The residue to look at first on this target is an asparagine near the start of a helix. It is polar, it sits in the middle of the site, and all three of the nanobody's binding loops (CDRs) reach it in the starting pose. The target is a hemerythrin-like domain-containing protein from Pseudomonadota; domains of this family are typically small helical bundles.

Target sequence: MKRDPRLIPFSKEHHQTLKLGNYLRRLTEIEADPAITLKQIQALLESANRAVNEDRASLLNHFAEEERLLQPILDQWSDQHFNHQFQAEHQQLRQILLRNEWTLNELIDLGTLLIAHTRFEERSLFPAIENYWALS

Starting nanobody: QVQLVESGGGLVQAGGSLRLSCAASGSVQIINTVGWYRQAPGKERELVAAIKLVGSITYYADSVKGRFTISRDNAKNTVYLQMNSLKPEDTAVYYCAARLWGQKDDYWGQGTQVTVSS

This is the structural model for those sequences.
Amino acid sequence: MKRDPRLIPFSKEHHQTLKLGNYLRRLTEIEADPAITLKQIQALLESANRAVNEDRASLLNHFAEEERLLQPILDQWSDQHFNHQFQAEHQQLRQILLRNEWTLNELIDLGTLLIAHTRFEERSLFPAIENYWALS
Amino acid sequence: QVQLVESGGGLVQAGGSLRLSCAASGSVQIINTVGWYRQAPGKERELVAAIKLVGSITYYADSVKGRFTISRDNAKNTVYLQMNSLKPEDTAVYYCAARLWGQKDDYWGQGTQVTVSS
Repeated sequence: MKRDPRLIPFSKEHHQTLKLGNYLRRLTEIEADPAITLKQIQALLESANRAVNEDRASLLNHFAEEERLLQPILDQWSDQHFNHQFQAEHQQLRQILLRNEWTLNELIDLGTLLIAHTRFEERSLFPAIENYWALS
Repeated sequence: QVQLVESGGGLVQAGGSLRLSCAASGSVQIINTVGWYRQAPGKERELVAAIKLVGSITYYADSVKGRFTISRDNAKNTVYLQMNSLKPEDTAVYYCAARLWGQKDDYWGQGTQVTVSS
């Protein structure tokens, strides 16, 4: 099953979103490294903070453009579960991304949320939108 | 590299409530876990409640489940223990402990006394 051309640009942007999410999740590996020093942990914290700050503008634009296309469609549906999750996850991500500094725990949680949100869109939301378009 | 200060202890009647605070300073951005322990006279120190900050995953000892709630305020670098329906057997010195990412040893506060009268 091929992605609808109207959604392809978003699915392509999801590659970078998942790259960042996976990078942030790898910070959990600190617990598995018996030789890691406090200086190394501080450097990982700084690098991860910089990575999120560098991706912020692209991520915020991605959310806004998804909303422009999909919100009018989702608002029409009698079952609002997809609409509520879509809006709630975008709102949560925006609130996190509008900061400029995060703790190590917050960065790991952001990685988890980025991956889960991307999976929600690719595996649940986009197929539902494509089915709607096929029937319209 | 972390300093912990407990507050909020005191004397309270059975059935009453107290909220303990654990304020952290120093290397707070790399705290992994915060726990509350208690020690009654003549007894071993025991873990009461803990929170792993990633995912806000909580743990409670069976003796306090449903009565105590651990929570956090990231802006204040403070972890709370809300203690409701207090019983005389909850009487103890309560200690806050924190563990940093990548470290084995805990940092400890000096403790705050909780006394529950019948």

That asparagine is the target's Asn105. Numbering runs straight along each chain as shown, so the nanobody numbers are not Kabat or IMGT. Every pose and every better-or-worse call below is a computer model's view of the interface, not a lab result.

In the starting pose, CDR1 of the binder supplies Gln29, Ile30, Ile31 and Asn32. Gln29 rests on the target's Leu45 and Thr103 and hydrogen-bonds to Glu101 and the backbone of Leu104. Ile30 covers the target's Ile41, the backbone of Ile31 hydrogen-bonds to Asn105, and Asn32 hydrogen-bonds to the target's Glu31. CDR2 brings Leu53 and Val54 against Asn105, with Val54 also on Ile108, while the backbone of Gly55 bonds to Asp109. In CDR3, Trp101 lies across Thr28, Ile30, Glu31, Leu104 and Ile108 and hydrogen-bonds to Asn105. Framework residue Gln1 sits on Leu38. Each design below is built on the best design so far, which at first is this starting nanobody.

The first design changes one CDR1 residue, I30L. Consequence of I30L: predicted weakened binding. The original isoleucine sits firmly on the target's Ile41. The leucine makes only light contact, spread over Leu38, Ile41, Gln42, Leu45 and Leu104. The two side chains are equally greasy and about the same size, so the likely issue is shape: leucine branches at a different point. The starting nanobody remains the best design so far.

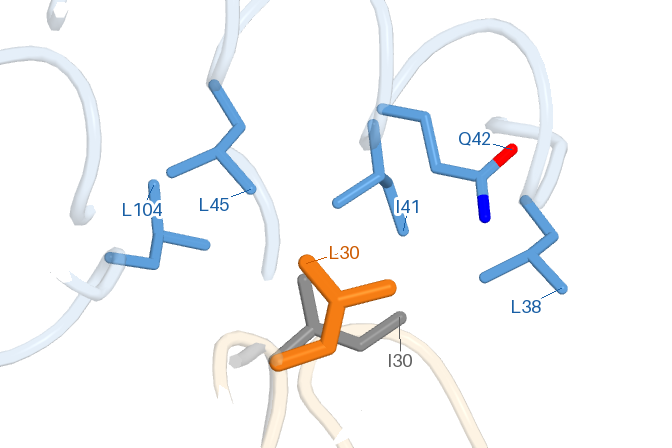
Close-up of I30L, with the old side chain in gray, the new one in orange and the target's Leu38, Ile41, Gln42, Leu45 and Leu104 in blue. The close-ups each come from a single predicted structure, whose polar contacts are dashed; the description keeps to bonds found in a majority of the models.

The next design changes three CDR3 residues at once, L100F/W101Q/Q103T. If L100F/W101Q/Q103T is introduced, the predicted verdict for binding will be a large impairment. Beforehand, Leu100 has no lasting contact with the target and Gln103 only grazes Leu38, whereas Trp101 covers five target residues and bonds to Asn105. Afterward the model can't place the loop with any confidence. Losing the broad aromatic surface of Trp101 is a reasonable suspect, but with three changes together none can be blamed on this evidence. The starting nanobody carries on.

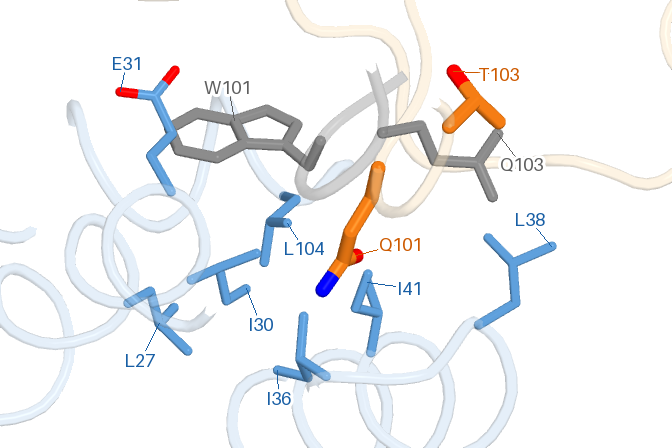
Close-up of W101Q and Q103T laid onto the earlier design's pose, with the target's Leu27, Ile30, Glu31, Ile36, Leu38, Ile41 and Leu104.

Now a single change in CDR2, L53H. The short version for L53H: likely worse binding. Leu53 rests on the target's Asn105, and the histidine does too, so the listed contact survives and doesn't explain the drop. One possible reason is that histidine is more polar and gives up some of leucine's greasy surface. The best design so far is still the starting nanobody.

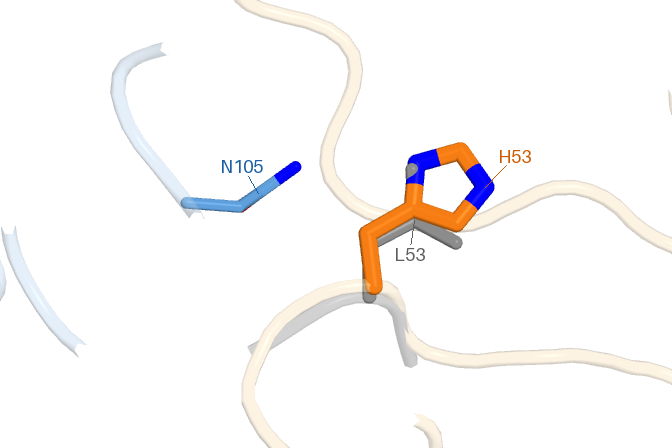
Close-up of L53H beside the target's Asn105.

The next design touches all three loops with N32H/L53I/G102S. N32H/L53I/G102S appears to impair binding to the target, and the predicted loss is large. Asn32 had its hydrogen bond to the target's Glu31, Leu53 its contact with Asn105, and Gly102 in CDR3 brushed past Ile30, Ile36 and Ile41. The model finds no trustworthy placement for the new version. The contacts can't say which change matters most, and it isn't carried forward.

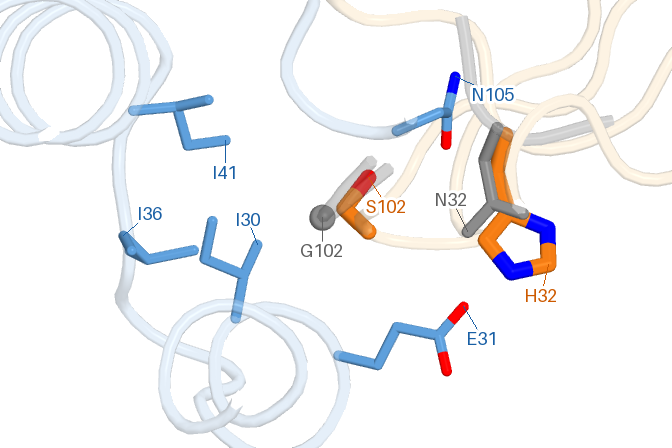
Close-up of N32H and G102S laid onto the earlier design's pose, with the target's Ile30, Glu31, Ile36, Ile41 and Asn105.

Another triple follows, S27G/I30V in CDR1 with G55D in CDR2. Consequence of S27G/I30V/G55D: strongly weakened binding, as predicted. Ser27 made only slight contact with the target's Gln42, Ile30 covered Ile41, and the backbone of Gly55 bonded to Asp109. None of these can be relied on in the new prediction. Putting an aspartate next to the target's Asp109 sets two negative charges close together, which could contribute, though this design alone can't show it. The starting nanobody stays on top.

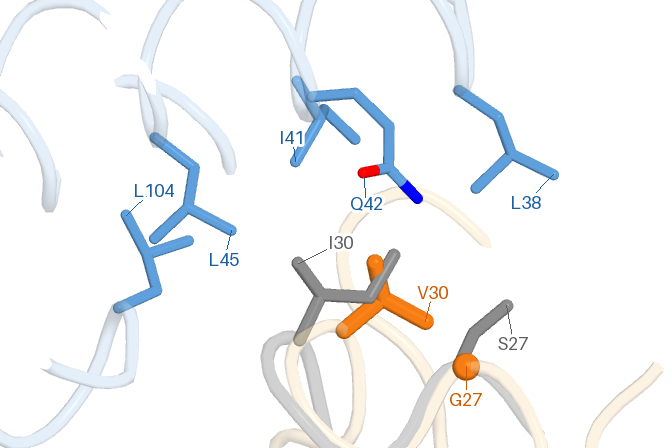
Close-up of S27G and I30V laid onto the earlier design's pose, with the target's Leu38, Ile41, Gln42, Leu45 and Leu104.

The next design takes one of those three changes by itself, I30V. If I30V is introduced, the predicted verdict for binding will be no real change. Valine keeps the contact that isoleucine had with the target's Ile41. It is slightly smaller but still greasy, and it branches at the same point, which probably explains why it is tolerated where leucine is not. It also makes I30V an unlikely main cause of the triple's collapse. A tie doesn't replace the best design so far, so Ile30 stays.

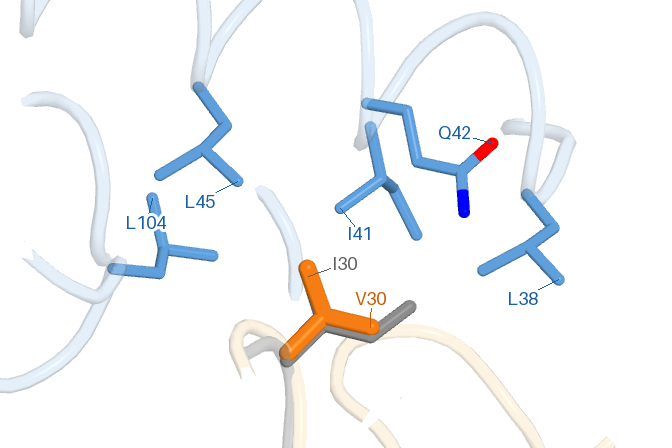
Close-up of I30V, with the target's Leu38, Ile41, Gln42, Leu45 and Leu104.

Back to CDR3 for a single change, G102Y. The short version for G102Y: likely worse binding. Where Gly102 merely skimmed the target's Ile30, Ile36 and Ile41, the tyrosine sits squarely on Leu38 and Ile41, and the binder's Lys52 gains a salt bridge with Glu31. The price is paid elsewhere: Ile30 leaves Ile41, and both the backbone of Ile31 and Trp101 lose their hydrogen bonds to Asn105. The big side chain probably shifts its neighbors out of place. The starting nanobody is kept.

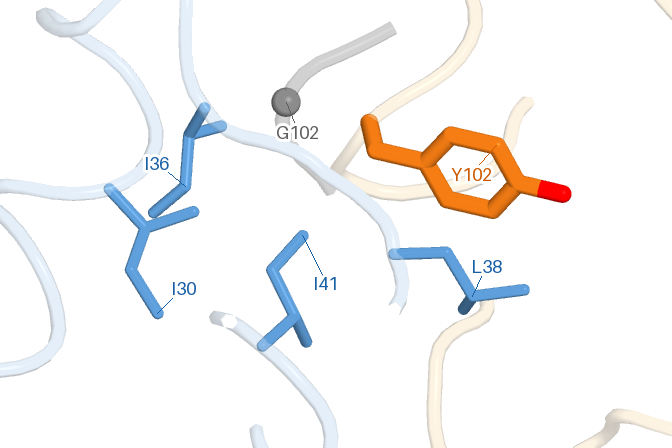
Close-up of G102Y, with the target's Ile30, Ile36, Leu38 and Ile41.

Next comes S27R/I31S in CDR1 with L100G in CDR3. S27R/I31S/L100G appears to impair binding to the target, again by a wide predicted margin. Ser27 and Leu100 contributed little direct contact before, and Ile31 reached Asn105 through its backbone, not its side chain. The modelled interface is no longer dependable, and the earlier contacts don't explain why or separate the three changes. Nothing carries forward.

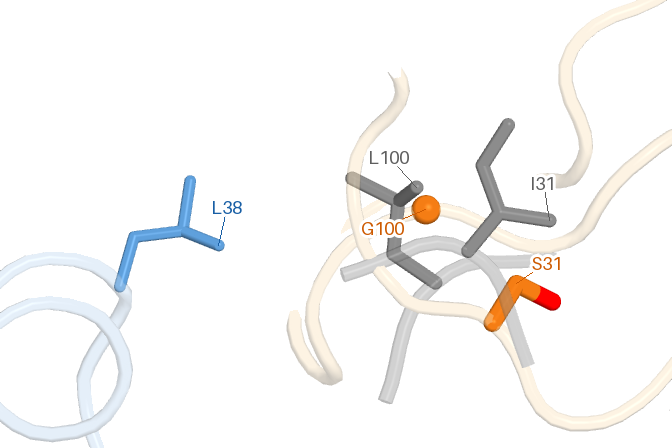
Close-up of I31S and L100G laid onto the earlier design's pose, with the target's Leu38.

Here is the CDR3 tryptophan on its own, W101V. Consequence of W101V: much weaker binding, by prediction. Trp101 spanned the target's Thr28, Ile30, Glu31, Leu104 and Ile108 and also bonded to Asn105. With valine there, no reliable pose emerges. Valine is greasy but small, and it can't form the side-chain hydrogen bond, so it likely replaces neither part of the tryptophan's job. This also makes W101Q a stronger suspect in the earlier CDR3 triple. The starting nanobody remains the best design so far.

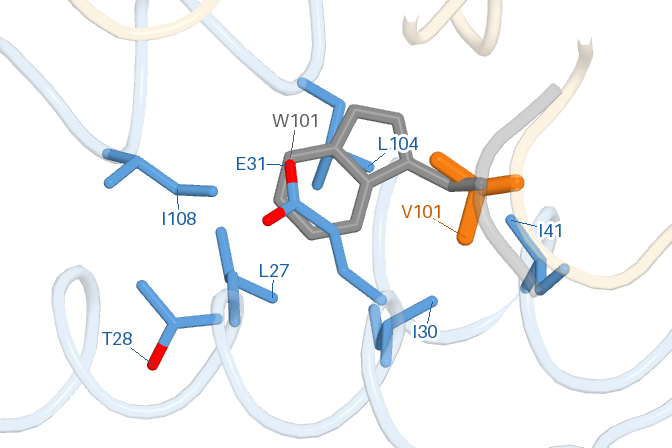
Close-up of W101V, with the target's Leu27, Thr28, Ile30, Glu31, Ile41, Leu104 and Ile108.

The next design changes one residue in each loop, I31V/V54A/Q103R. If I31V/V54A/Q103R is introduced, the predicted verdict for binding will be improvement. Val31 keeps the backbone hydrogen bond to the target's Asn105. Ala54 still touches Asn105 and adds a backbone hydrogen bond to it, though its contact with Ile108 is not seen in this pose. Arg103 turns a glancing touch on Leu38 into real contact and hydrogen-bonds to the backbone of Ile36. Arginine's longer, charged side chain plausibly helps with that reach, but the gain belongs to the three changes together. This becomes the best design so far, and all three carry forward.

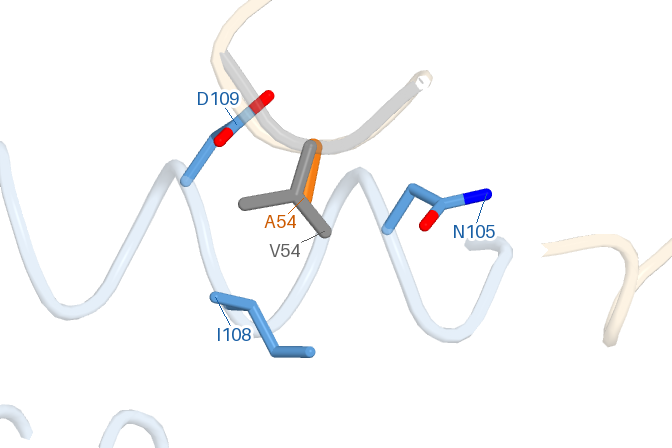
Close-up of V54A, with the target's Asn105, Ile108 and Asp109.

On that new background comes I30F/L53W/G102I, one change per loop. The short version for I30F/L53W/G102I: likely far worse binding. In the current best, Ile30 sits on the target's Ile41, Leu53 on Asn105, and the backbone of Gly102 hydrogen-bonds to Glu31. The model loses its grip on all of this. Every replacement is bulkier than what it replaces, so crowding is a fair guess, without singling out a position. The previous triple remains the base.

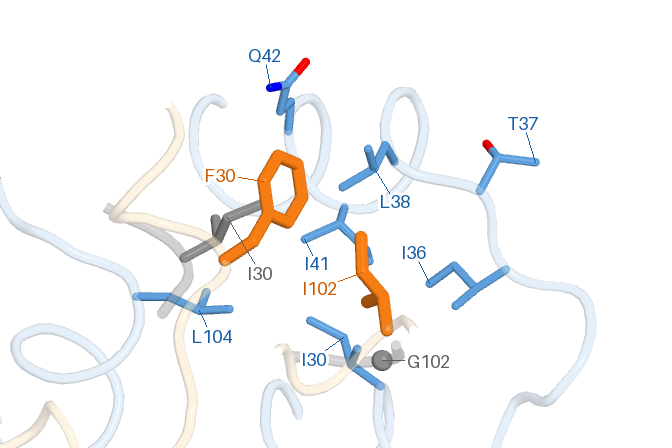
Close-up of I30F and G102I laid onto the earlier design's pose, with the target's Ile30, Ile36, Thr37, Leu38, Ile41, Gln42 and Leu104.

Now a single CDR1 change, N32R. N32R appears to improve binding to the target, according to the prediction. Asn32 had one hydrogen bond to the target's Glu31. Arg32 lies against that same glutamate and forms a salt bridge with it, and Gln29 regains a hydrogen bond to Glu101. Opposite charges attract, so a positive side chain facing Glu31 is the natural explanation. N32R joins I31V, V54A and Q103R in the best design so far.

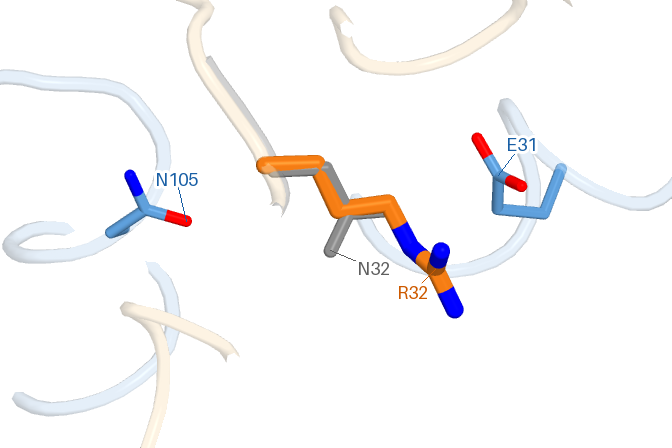
Close-up of N32R, with the target's Glu31 and Asn105.

The CDR3 glycine comes up again, this time alone and with a small replacement, G102S. Consequence of G102S: greatly weakened binding, the model predicts. The backbone hydrogen bond from Gly102 to the target's Glu31 disappears, leaving Ser102 with a faint touch on Ile41. Arg103 also comes off Leu38. Lys52 gains a salt bridge with Glu31, but this evidently doesn't make up for the losses. Since serine is small, it seems that even a modest side chain is unwelcome here. Gly102 stays.

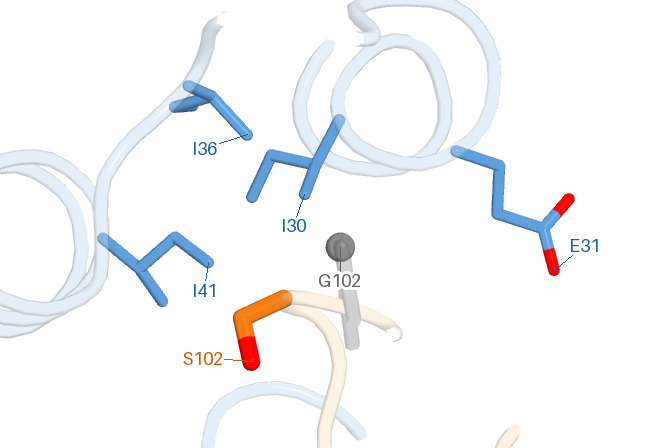
Close-up of G102S, with the target's Ile30, Glu31, Ile36 and Ile41.

Next is A54W/G55N in CDR2 together with R103K in CDR3. If A54W/G55N/R103K is introduced, the predicted verdict for binding will be severe impairment. Ala54 touches the target's Asn105 and Ile108 and has a backbone bond to Asn105, Gly55 has its backbone bond to Asp109, and Arg103 rests on Leu38. None of them keeps a well-defined position. Tryptophan is far larger than alanine, which may crowd this spot, but the three effects can't be separated. The best design so far is unchanged.

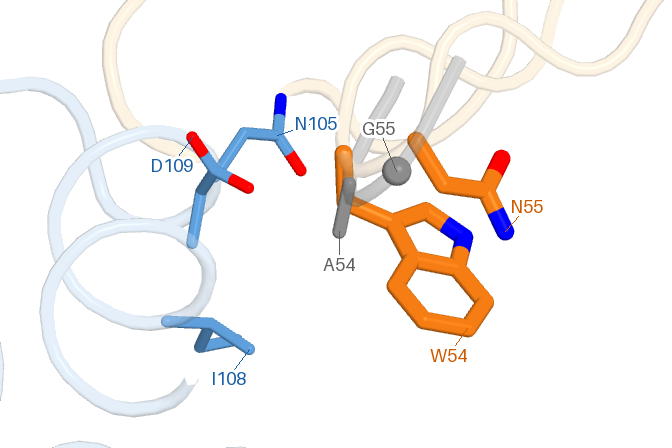
Close-up of A54W and G55N, with the target's Asn105, Ile108 and Asp109.

The following design isolates a CDR2 change seen earlier in a triple, G55D. The short version for G55D: likely much worse binding. Gly55 offers its backbone to the target's Asp109. With aspartate there, the predicted docking falls apart. Like charges repel, so a second acid beside Asp109 is the simplest explanation, and G55D alone may well be enough to account for that earlier triple's failure. Gly55 is retained.

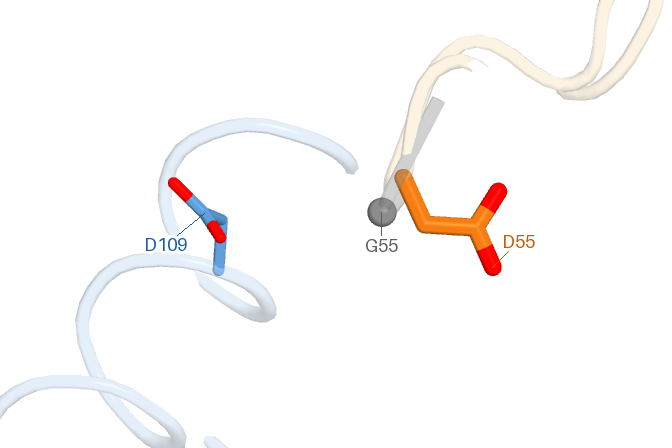
Close-up of G55D beside the target's Asp109.

The next design changes a CDR3 residue away from the contact surface, D105T. D105T appears to improve binding to the target, as modelled. This is the binder's Asp105, not the target's Asn105, and neither the aspartate nor the threonine makes a lasting contact. The contacts therefore don't explain the gain. Removing a negative charge could ease repulsion from the target's acidic residues, but that is only a guess. D105T is carried forward.

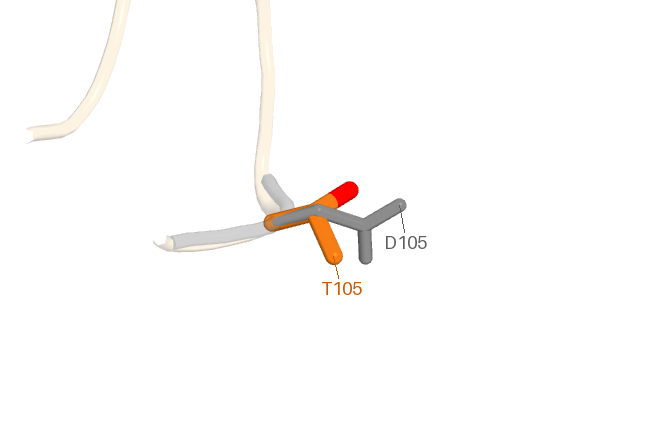
Close-up of D105T, where no target residue is close enough to be drawn.

That was the last design, and it is the best overall: the starting nanobody plus I31V, N32R, V54A, Q103R and D105T. It is predicted to be far better than the start, with a confidently modelled interface.

Final nanobody: QVQLVESGGGLVQAGGSLRLSCAASGSVQIVRTVGWYRQAPGKERELVAAIKLAGSITYYADSVKGRFTISRDNAKNTVYLQMNSLKPEDTAVYYCAARLWGRKTDYWGQGTQVTVSS

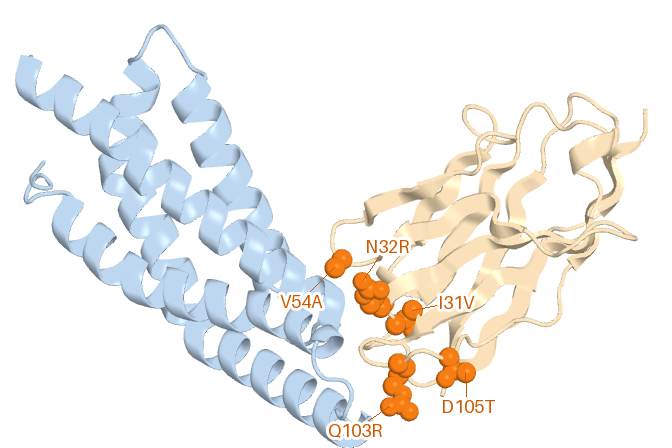
The whole final complex, with the target in pale blue, the binder in pale orange and the side chains that differ from the start as orange spheres.

So what does this target want from a binder? The predictions favor keeping a tryptophan at 101, broad enough to cover the greasy patch around Ile30, Leu104 and Ile108 and able to hydrogen-bond to Asn105. They favor a positive charge at 32 facing Glu31, the clearest single gain with a visible contact behind it. Position 30 wants a greasy side chain that sits on Ile41: isoleucine and valine look equivalent, and leucine looks worse.

Glycine is favored at 102, where both tyrosine and serine hurt when tried alone, and at 55, where aspartate faces Asp109 and fares badly. Leucine is the safest choice at 53, since histidine is predicted to be worse; isoleucine and tryptophan were tried there only in combinations. Valine at 31, a small alanine at 54 and arginine at 103 look like a good set, but they arrived together, so their separate contributions remain unknown. Threonine at 105 is favored too, for reasons the contacts don't show. Above all, avoid new negative charge near Asp109, side chains at 102, and anything that gives up the tryptophan.